A site lined with arginines and lysines invites an acidic binder, but this one also holds carboxylates of its own and has nonpolar patches. A partner has to pair with the positive charges, live beside the negative ones and cover the greasy surfaces, all from one small fold. The site belongs to UDP-N-acetylglucosamine 2-epimerase (non-hydrolyzing) from Synergistota, and the starting design was a 63-residue minibinder with three helices.

Target sequence: MKRTIICVIGTRPEAIKMAPVILALKENPAFRTFVLATGQHTDMLDQALSFFDIKADVNLHIMKDRQTLDHITSRVLVGTGEIYDKEKPDLVLVHGDTTTTLGASMSAFYRKIPVGHVEAGLRSGNLDQPFPEEANRILTDRLTTLFFAPTNNAKDNLLSEKVAETQIFVTGNTVIDALAWTVNEKRGNSPERMYSIPSQAPLILMTAHRRESWGKPLENICEAVQVLLEKLPDVYFLIPLHKNPTVREVIKKFLGNMDRVIFTEPLDYPDFVQAMKRSYLILSDSGGVQEEASYLKKPVLIMRNISERPEAIDHGTGILVGTDKERIVKETLRLFSNGTEYDNLIKRSESPFGDGTAAKKIECYVSNFFNQTSAF

Starting binder sequence: MLDMTDEEIKLYIMQNGLDASLDMEDAFEEFFEENFGDIEYTDEEYVDFDDRVYEAVKELYQR

Predicted structure:
Amino acid sequence: MKRTIICVIGTRPEAIKMAPVILALKENPAFRTFVLATGQHTDMLDQALSFFDIKADVNLHIMKDRQTLDHITSRVLVGTGEIYDKEKPDLVLVHGDTTTTLGASMSAFYRKIPVGHVEAGLRSGNLDQPFPEEANRILTDRLTTLFFAPTNNAKDNLLSEKVAETQIFVTGNTVIDALAWTVNEKRGNSPERMYSIPSQAPLILMTAHRRESWGKPLENICEAVQVLLEKLPDVYFLIPLHKNPTVREVIKKFLGNMDRVIFTEPLDYPDFVQAMKRSYLILSDSGGVQEEASYLKKPVLIMRNISERPEAIDHGTGILVGTDKERIVKETLRLFSNGTEYDNLIKRSESPFGDGTAAKKIECYVSNFFNQTSAF
Amino acid sequence: MLDMTDEEIKLYIMQNGLDASLDMEDAFEEFFEENFGDIEYTDEEYVDFDDRVYEAVKELYQR
């Protein structure tokens, strides 16, 4: 008889990160994999799922206009409980730290259904930041049977809270699996304006959008680009422009008449992946791109003073450069002039955020869990 | 979405959450694009709404 696993999803980020897990579970004929969505009207959620060829089995449509957190929590709790009563799952998988995550876990706990928590063990140490997500993920972990931690740091947080080590599995982050799937399925298109770039020309992909960098820091970044275009005559820049005209106007003022600078509108995820794959290196003020760049084996020059992802710098392809014109120029030129240093940076061992196998590992651990419990 | 009060914006953020796997500013930008990025505005309306969402995030997450 098949084991029933309900995968609960409330938001678009959860859909993206859970999609590889859902696909891996659906490949196992021992499992009946049921996708339960809790979102509101959910065009973006349904779009994210359909990108991965997944359709939710049920959508509760819990999110309504003008709700409180109390209303959302109670509706998730009751709505998921009704589905659990009908479908009788052997395991419920939840992701991350939303109100859906907590409510679905509580509902499962009340029915003595085991909970698996994907992306378990993240902690800020402050219940108010992020709010309410810190409380949600702490409480969810208290109700969890199987902990799928993305990193060793997340595992260490769980151990410090006295979770048994045998319940904790370090899998990597499933966002890397979603990236690998996107690459392998050849999803996404080269941005139309990239066609004007010679196929052999080195490309720098640049994103600059942080509010703390608006003003002089952004001008310094643009001036660094001007210097790099002078010193690297074959290089092109691809710059997806921020939608906010304040940022757009500064970038266009400094760079708008330069032949080897190509602007696009903001890229959706699959097209952004294609741009990263084409690039020689990435110049970005985004913290999140560091994970993808490390997996794709692309250097990322991080235009921040501090990184919340030290693993990208210590073990990945990340280099902190801040917003200082001279440092940006120096570090970029170093990677163009020193092929050994470039190669060493990208050939470091495994990506620190995962190798694209987190979903398969989760499927295997779930299978092992059922085999162990059935040994009565 | 242009007719939301500042209090309604705060409730919307709390209902939908920010991606806690990102740092705060990256989480705000992803949240904004996912929830409001497809809404058509004049430049002035966009800047005003973008600023109001950002201030709401700061009030909810930066004390």
């Amino acid at each position: 008889m098949k084991r029933t696993i309900i995968c609960v999803i409330g938001t678009r980020p959860e859909a993206i990160k859970m999609a590889p897990v859902i696909l891996a579970l659906k490949e196992n004929p021992a499992f009946r994999t049921f996708v339960l969505a809790t979102g509101q009207h959910t065009d973006m959620l349904d779009q994210a799922l359909s990108f991965f060829d997944i359709k939710a089995d049920v959508n509760l449509h819990i999110m309504k206009d003008r709700q409180t957190l109390d209303h959302i929590t109670s509706r998730v709790l009751v709505g998921t409980g009704e589905i659990y009563d009908k479908e009788k799952p052997d395991l419920v998988l939840v992701h991350g730290d939303t109100t859906t995550t907590l409510g679905a876990s509580m509902s499962a706990f009340y029915r003595k259904i085991p909970v698996g928590h994907v992306e378990a063990g993240l902690r800020s140490g402050n219940l108010d930041q992020p709010f309410p997500e810190e409380a949600n993920r702490i409480l969810t972990d208290r109700l969890t049977t199987l902990f799928f931690a993305p990193t060793n740091n997340a595992k260490d947080n769980l151990l410090s809270e006295k979770v048994a080590e045998t319940q904790i599995f370090v899998t990597g982050n499933t966002v890397i699996d979603a990236l690998a799937w996107t690459v392998n399925e050849k999803r996404g298109n080269s941005p139309e304006r990239m066609y004007s770039i010679p196929s052999q020309a080195p490309l720098i992909l640049m994103t600059a959008h942080r509010r703390e960098s608006w003003g002089k820091p952004l001008e310094n970044i643009c001036e660094a680009v001007q210097v790099l275009l002078e010193k690297l005559p074959d290089v092109y820049f691809l710059i997806p422009l921020h939608k906010n005209p304040t940022v757009r106007e500064v970038i266009k003022k400094f760079l708008g008449n330069m032949d080897r600078v190509i602007f696009t509108e903001p890229l959706d995820y699959p097209d952004f992946v294609q741009a990263m794959k084409r690039s020689y290196l990435i110049l970005s003020d985004s913290g999140g791109v560091q994970e993808e760049a490390s997996y794709l084996k692309k250097p990322v020059l991080i235009m921040r003073n501090i990184s919340e992802r030290p693993e990208a710098i210590d073990h990945g392809t990340g280099i902190l450069v801040g917003t200082d014109k001279e440092r940006i120029v120096k570090e970029t030129l170093r990677l163009f002039s020193n092929g050994t240093e470039y190669d060493n940076l990208i050939k470091r061992s495994e990506s620190p955020f995962g190798d694209g196998t987190a979903a398969k590992k989760i499927e295997c651990y779930v299978s092992n869990f059922f085999n162990q419990t059935s040994a009565f | 979405m242009l007719d939301m009060t500042d209090e309604e914006i705060k409730l919307y953020i709390m209902q939908n959450g920010l991606d806690a796997s990102l740092d705060m500013e990256d989480a705000f930008e992803e949240f904004f694009e996912e929830n409001f990025g497809d809404i058509e505005y004049t430049d002035e309306e966009y800047v005003d709404f973008d600023d109001r969402v950002y201030e709401a995030v700061k009030e909810l997450y930066q004390r």

All structures and binding effects described here were computed by a predictive model, and none was measured at the bench. Each candidate was made from, and compared with, the working design, meaning the best one so far. Mutations always refer to the binder.

The first candidate combined Y54Q and Y61Q in helix 3. Y54 had rested against target R211, while Y61 had lain on target P130 and F131 and hydrogen-bonded with Q129, F131 and E133. The pair ranked lower and was dropped. The model could not place this binder reliably, so its new contacts were unknown. Glutamine may have lacked the broad aromatic surface that one or both positions used.

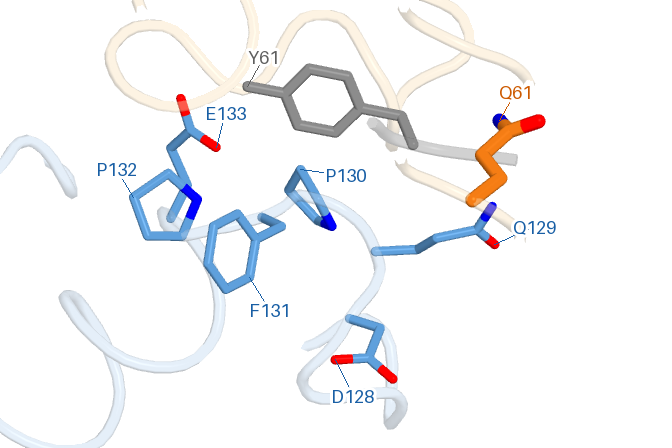
Y61Q, with the variant overlaid on the earlier pose, showing the old side chain in gray, the new one in orange and target residues D128 to E133 in blue. Throughout, dashed lines are the polar contacts of just the one model drawn; the text goes by what most predictions agree on, which may be fewer bonds.

Next came N35K in helix 2 and Y41F in the following loop. N35 had only grazed target M44, and Y41 had made no lasting contact with the target. This candidate came out far ahead in the prediction and became the working design. K35 now leaned on target H41, and binder A20 gained contacts with target P130 and R137, although binder Y61 let go of target F131. The changes at a distance suggested that the binder had settled differently, but neither mutation could be credited alone.

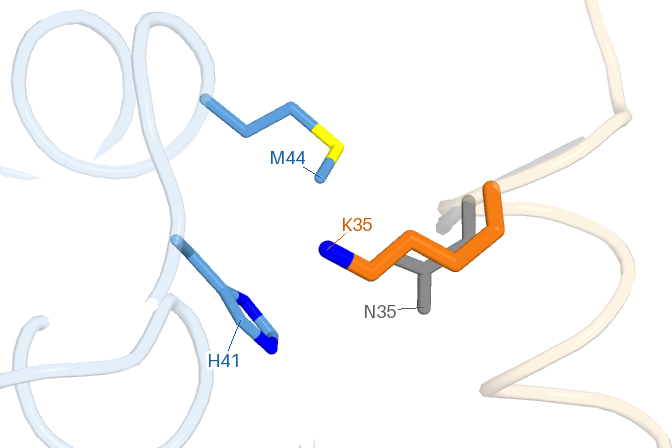
N35K beside target H41 and M44.

M14R in helix 1 was paired with D43E in helix 3. M14 had nestled among target L69, F131 and P132, and D43 had sat against target P245. The combination was predicted to be severely damaging, and no dependable bound structure emerged. Putting a charged arginine into a nonpolar patch was a plausible cause, though the longer acid at position 43 might also have fitted poorly.

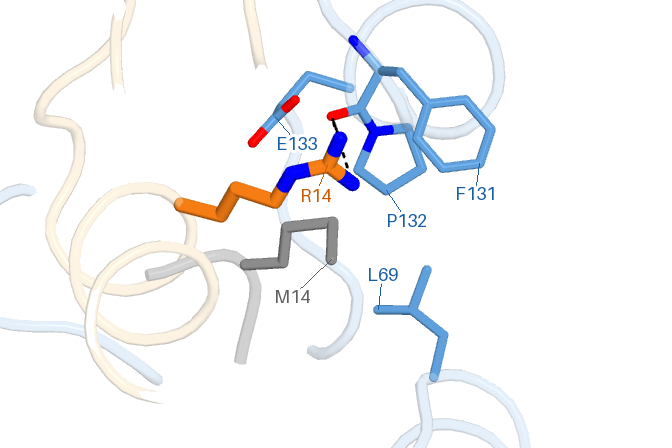
M14R with target L69, F131, P132 and E133.

Another candidate carried E25D and L60W. In helix 2, E25 had lain along target R210 and R211 and hydrogen-bonded to the backbone of R211 and E212. In helix 3, L60 had touched target F131 and shared a backbone-to-backbone hydrogen bond with it. The candidate underperformed in silico. D25 formed a salt bridge with target R210 but lost the backbone bonds, probably for lack of reach. W60 spread over target P130, F131 and E133, while binder Q15 lost its hold on target Q40 and I72, so the bulky ring may have shifted the binder.

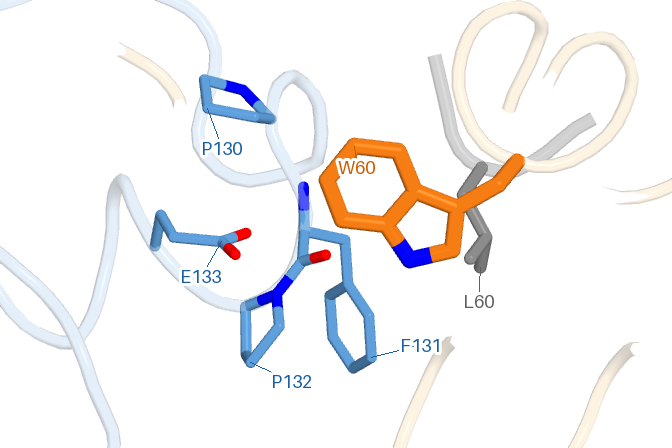
L60W against target residues P130 to E133.

G37Y and D43N followed. The backbone of G37, in a loop, had hydrogen-bonded to target K243, and D43 had rested on target P245. These mutations were predicted to be tolerated, with no clear gain, so the working design stayed. Y37 exchanged the backbone bond for contact with target M44, N43 remained on P245, and binder E33 lost its salt bridge to K243. A negative charge at position 43 therefore seemed dispensable, at least with a side chain of similar size.

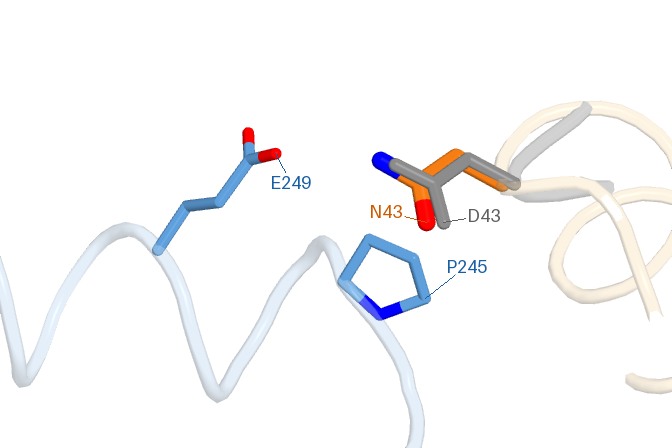
D43N near target P245 and E249.

Position 43 changed again in D43W, this time with E29Q. Binder E29, in helix 2, had fitted against target H209 and H242 and hydrogen-bonded to the latter, while D43 had contacted target P245. This candidate ranked far lower. With no trustworthy placement, there were no contacts to explain the drop. Tryptophan may have been too large for the spot beside the proline, or the histidines may have favored an acid over an amide.

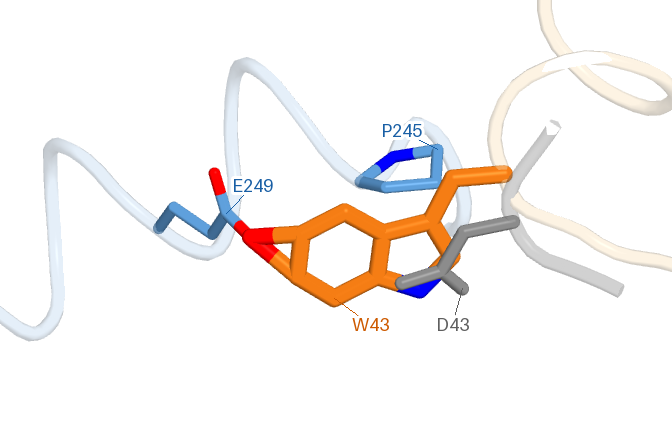
D43W with target P245 and E249.

E33Q was then combined with D43M, altering the helix 2 acid that paired with target K243 along with the residue on target P245. The result was predicted to bind much worse, and its position on the target was uncertain. Because the same salt bridge had vanished harmlessly in the G37Y and D43N candidate, suspicion fell on the longer side chain at 43. Glutamate, tryptophan and methionine there had all accompanied large drops, though each came with another mutation.

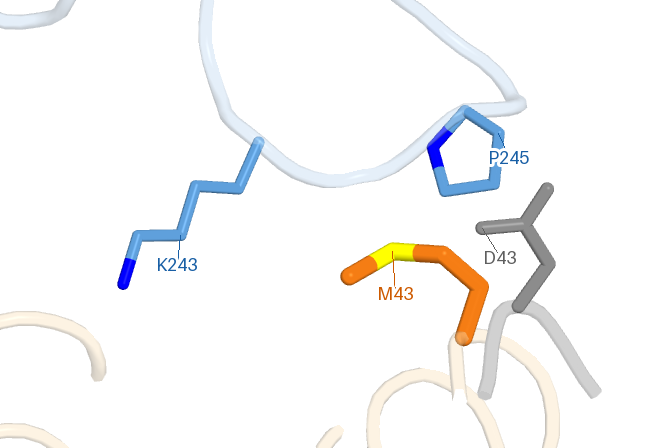
D43M alongside target K243 and P245.

The next pair was Q15V in helix 1 and F28H in helix 2. Q15 had contacted target Q67 and I72, hydrogen-bonding to the backbone of Q67 and, through its own backbone, to Q40. F28 had merely brushed target R211. The candidate outperformed the working design in silico and replaced it. V15 kept the bond to target Q40 and tucked against M63, Q67, T68 and I72, and the backbone of binder N16 also bonded to Q40. H28 remained marginal. A more compact residue at 15 may have seated the helix better, although its effect was not isolated.

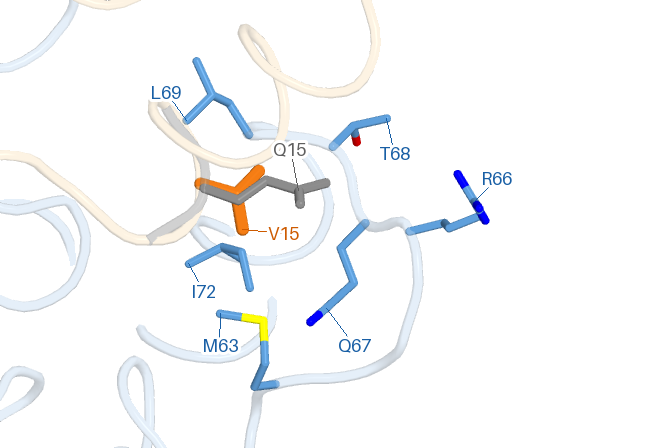
Q15V among target M63, Q67, T68 and I72.

M24L in helix 2 and D48E in helix 3 changed residues that had no persistent contact with the target. The ranking was essentially unchanged, and neither was kept. The new side chains also stayed out of the interface, as might be expected of conservative swaps there. Binder N16 lost its bond to target Q40 at no evident cost.

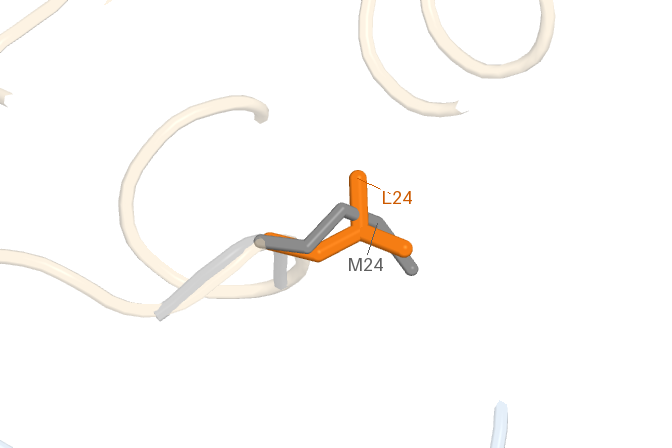
M24L, with no target residue near enough to be drawn.

K10L in helix 1 and I39L in the loop after helix 2 likewise involved residues without a stable partner on the target. Together they were predicted to be advantageous, and both entered the working design. Neither leucine engaged the target. Near the binder's C-terminus, R63 came to rest on target F131 and binder Q62 lost a backbone bond to target Q129. These contacts did not readily explain the gain, which may have arisen within the binder's own fold.

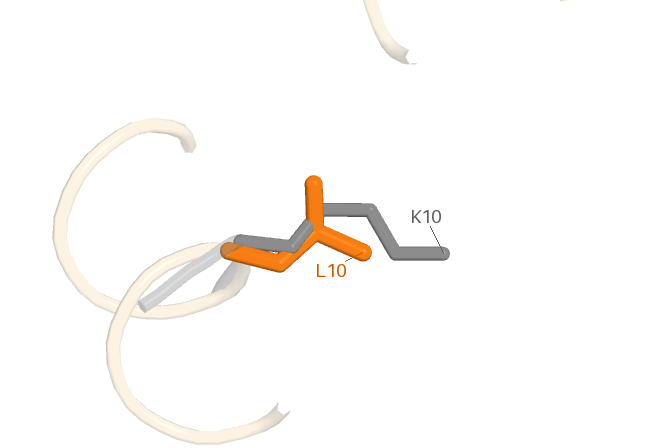
K10L, without any target residue in drawing range.

D23L and L60H were tried together. Binder D23, in the loop before helix 2, had formed salt bridges with target R210 and R304 while lying near E308, and L60 had held target F131 by both side chain and backbone. This candidate came out far behind in the prediction. L23 touched target E308 and R309 but could not pair with arginine. H60 hydrogen-bonded to target E133 and the F131 backbone, giving up leucine's nonpolar contact. Leaving the arginines short of a countercharge was a likely cost, with position 60 possibly adding to it.

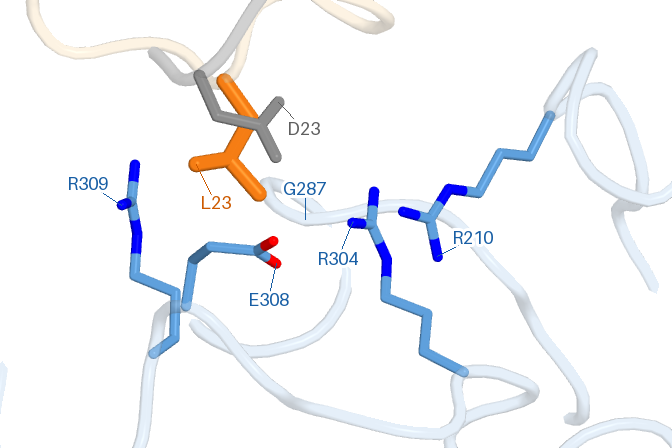
D23L amid target R210, R304, E308 and R309.

K35N restored the starting asparagine, alongside E59A in helix 3. By this stage K35 only skimmed target H41, and E59 had no regular target contact. The candidate ranked about level and was not adopted. N35 lightly touched target M44, and A59 stayed clear. Unless E59A masked a loss, the lysine mattered little here, which hinted that Y41F had contributed to the earlier large gain.

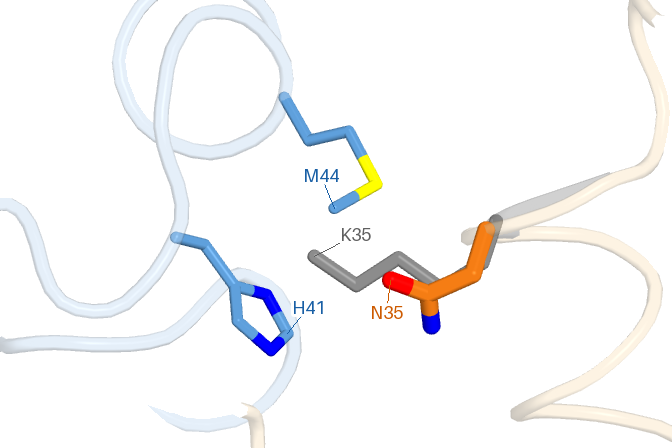
K35N next to target H41 and M44.

L10K and V15Q also returned positions to their starting residues. L10 had stood outside the interface, whereas V15 had fitted against target M63, Q67, T68 and I72. The double reversion was predicted to bind worse, so leucine and valine stayed. Q15 still touched target M63 and I72 and regained its bond to the Q67 backbone, but it lost contact with T68, and K10 found no partner. The result agreed with the earlier gains without showing which position mattered more.

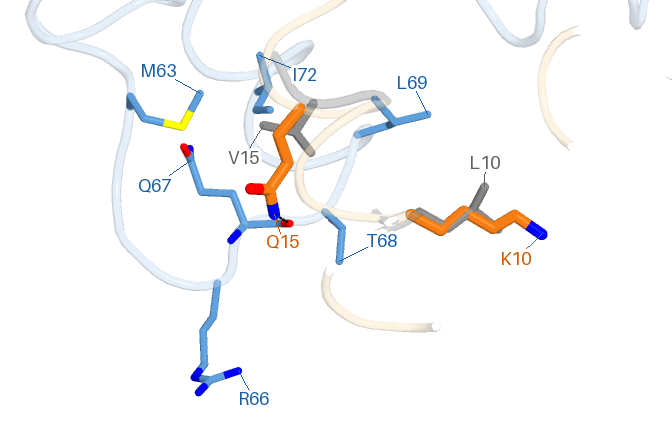
V15Q and L10K, shown with target M63, Q67, T68 and I72.

D26A and D51I each replaced an acid. D26, in helix 2, had bridged to target R210 and R304 and hydrogen-bonded to H209 and the G287 backbone. D51, in helix 3, had paired with target R211. The mutations were predicted to be damaging. A26 made no lasting contact, I51 scarcely reached R211, and binder E25 and D50 also lost some of their contact with that arginine. The likely reason was weaker charge pairing across this basic region, though the share of each mutation was unknown.

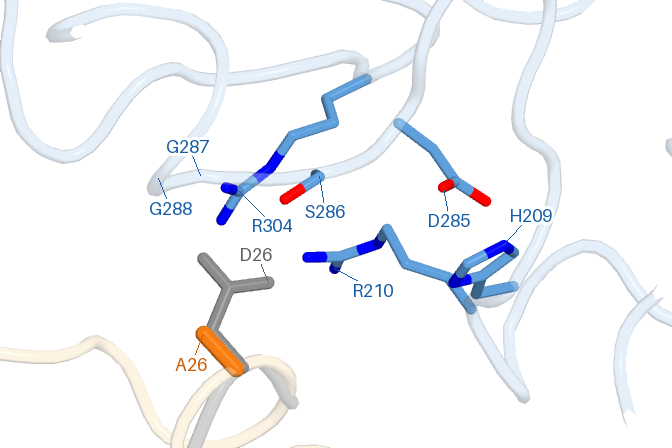
D26A facing target H209, R210, G287 and R304.

M14V was combined with E34L. M14 had lain on target L69 and F131, and E34, in helix 2, had rested against target R12 and formed a salt bridge with it. The prediction put this candidate on a par with the working design, which was retained. V14 preserved methionine's nonpolar contacts, while L34 touched target R12 and M44. That added packing may have offset the lost salt bridge.

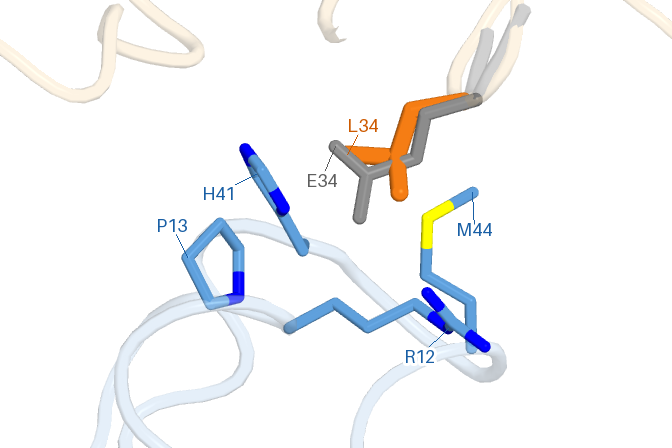
E34L with target R12, P13, H41 and M44.

V15N and E25Q introduced amides. V15 had occupied the target patch of M63, Q67, T68 and I72, and E25 had bonded to the backbone of target R211 and E212, close to the negative charge of E212. The pair was predicted to be tolerated but was not carried forward. N15 touched target I72 and hydrogen-bonded to the Q67 backbone. Q25 kept glutamate's backbone bonds and added a hydrogen bond to target E212. Length thus seemed more important than charge at 25, although relieved repulsion there could have hidden a loss at 15.

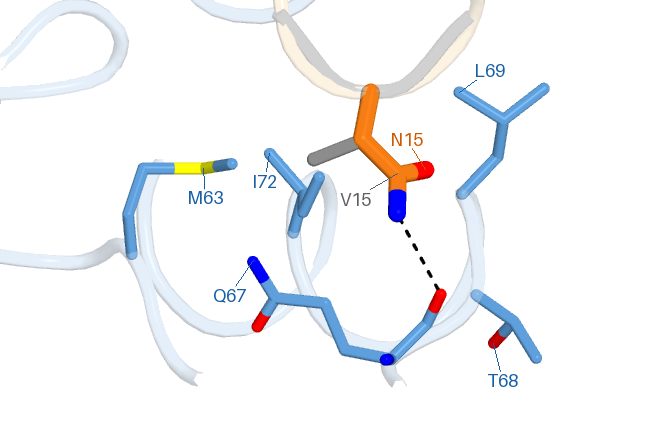
V15N beside target M63, Q67, T68, L69 and I72.

The best design overall was the one that emerged from the K10L and I39L candidate, also carrying Q15V, F28H, N35K and Y41F. It ranked far higher than the start, and its interface was predicted with confidence.

Final binder sequence: MLDMTDEEILLYIMVNGLDASLDMEDAHEEFFEEKFGDLEFTDEEYVDFDDRVYEAVKELYQR

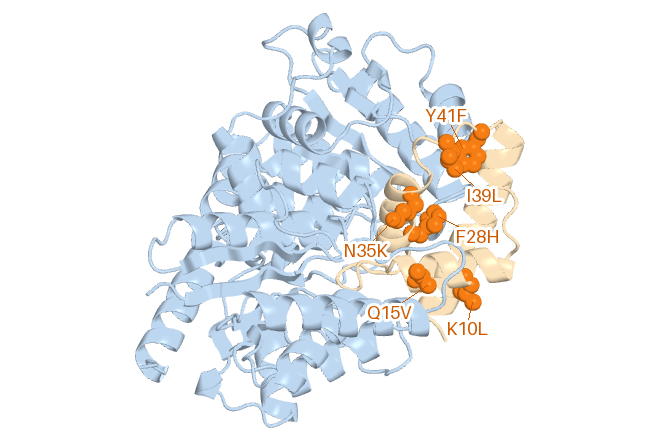
The whole final complex, with the target in pale blue, the binder in pale orange and the side chains that differ from the start as orange spheres.

For this target, the predictions favored an acidic center: binder D23 and D26 facing target R210 and R304, binder D50 and D51 facing target R211, and binder D19 paired with target K17. Candidates that put nonpolar residues at 23, or at 26 and 51, fell behind, while D19 and D50 were never varied. Not every charge appeared necessary. Binder position 25 accepted glutamate or glutamine, both long enough to reach the target backbone, and position 34 accepted leucine.

Around that center, the predictions favored methionine or valine at binder position 14 against target L69 and F131, a compact residue such as valine at 15, and aspartate or asparagine at 43 against target P245. They also favored keeping binder Y54 on target R211, and binder L60 and Y61 on target F131 and P130. Binder L10, L39 and F41 accompanied gains without steady target contact, so positions outside the interface deserved attention too. The changes to avoid, each inferred from paired mutations, were arginine at 14, a shortened acid at 25, larger side chains at 43, aromatic rings at 60 and glutamines in place of the tyrosines at 54 and 61. Amides at 29 and 33 also remained suspect.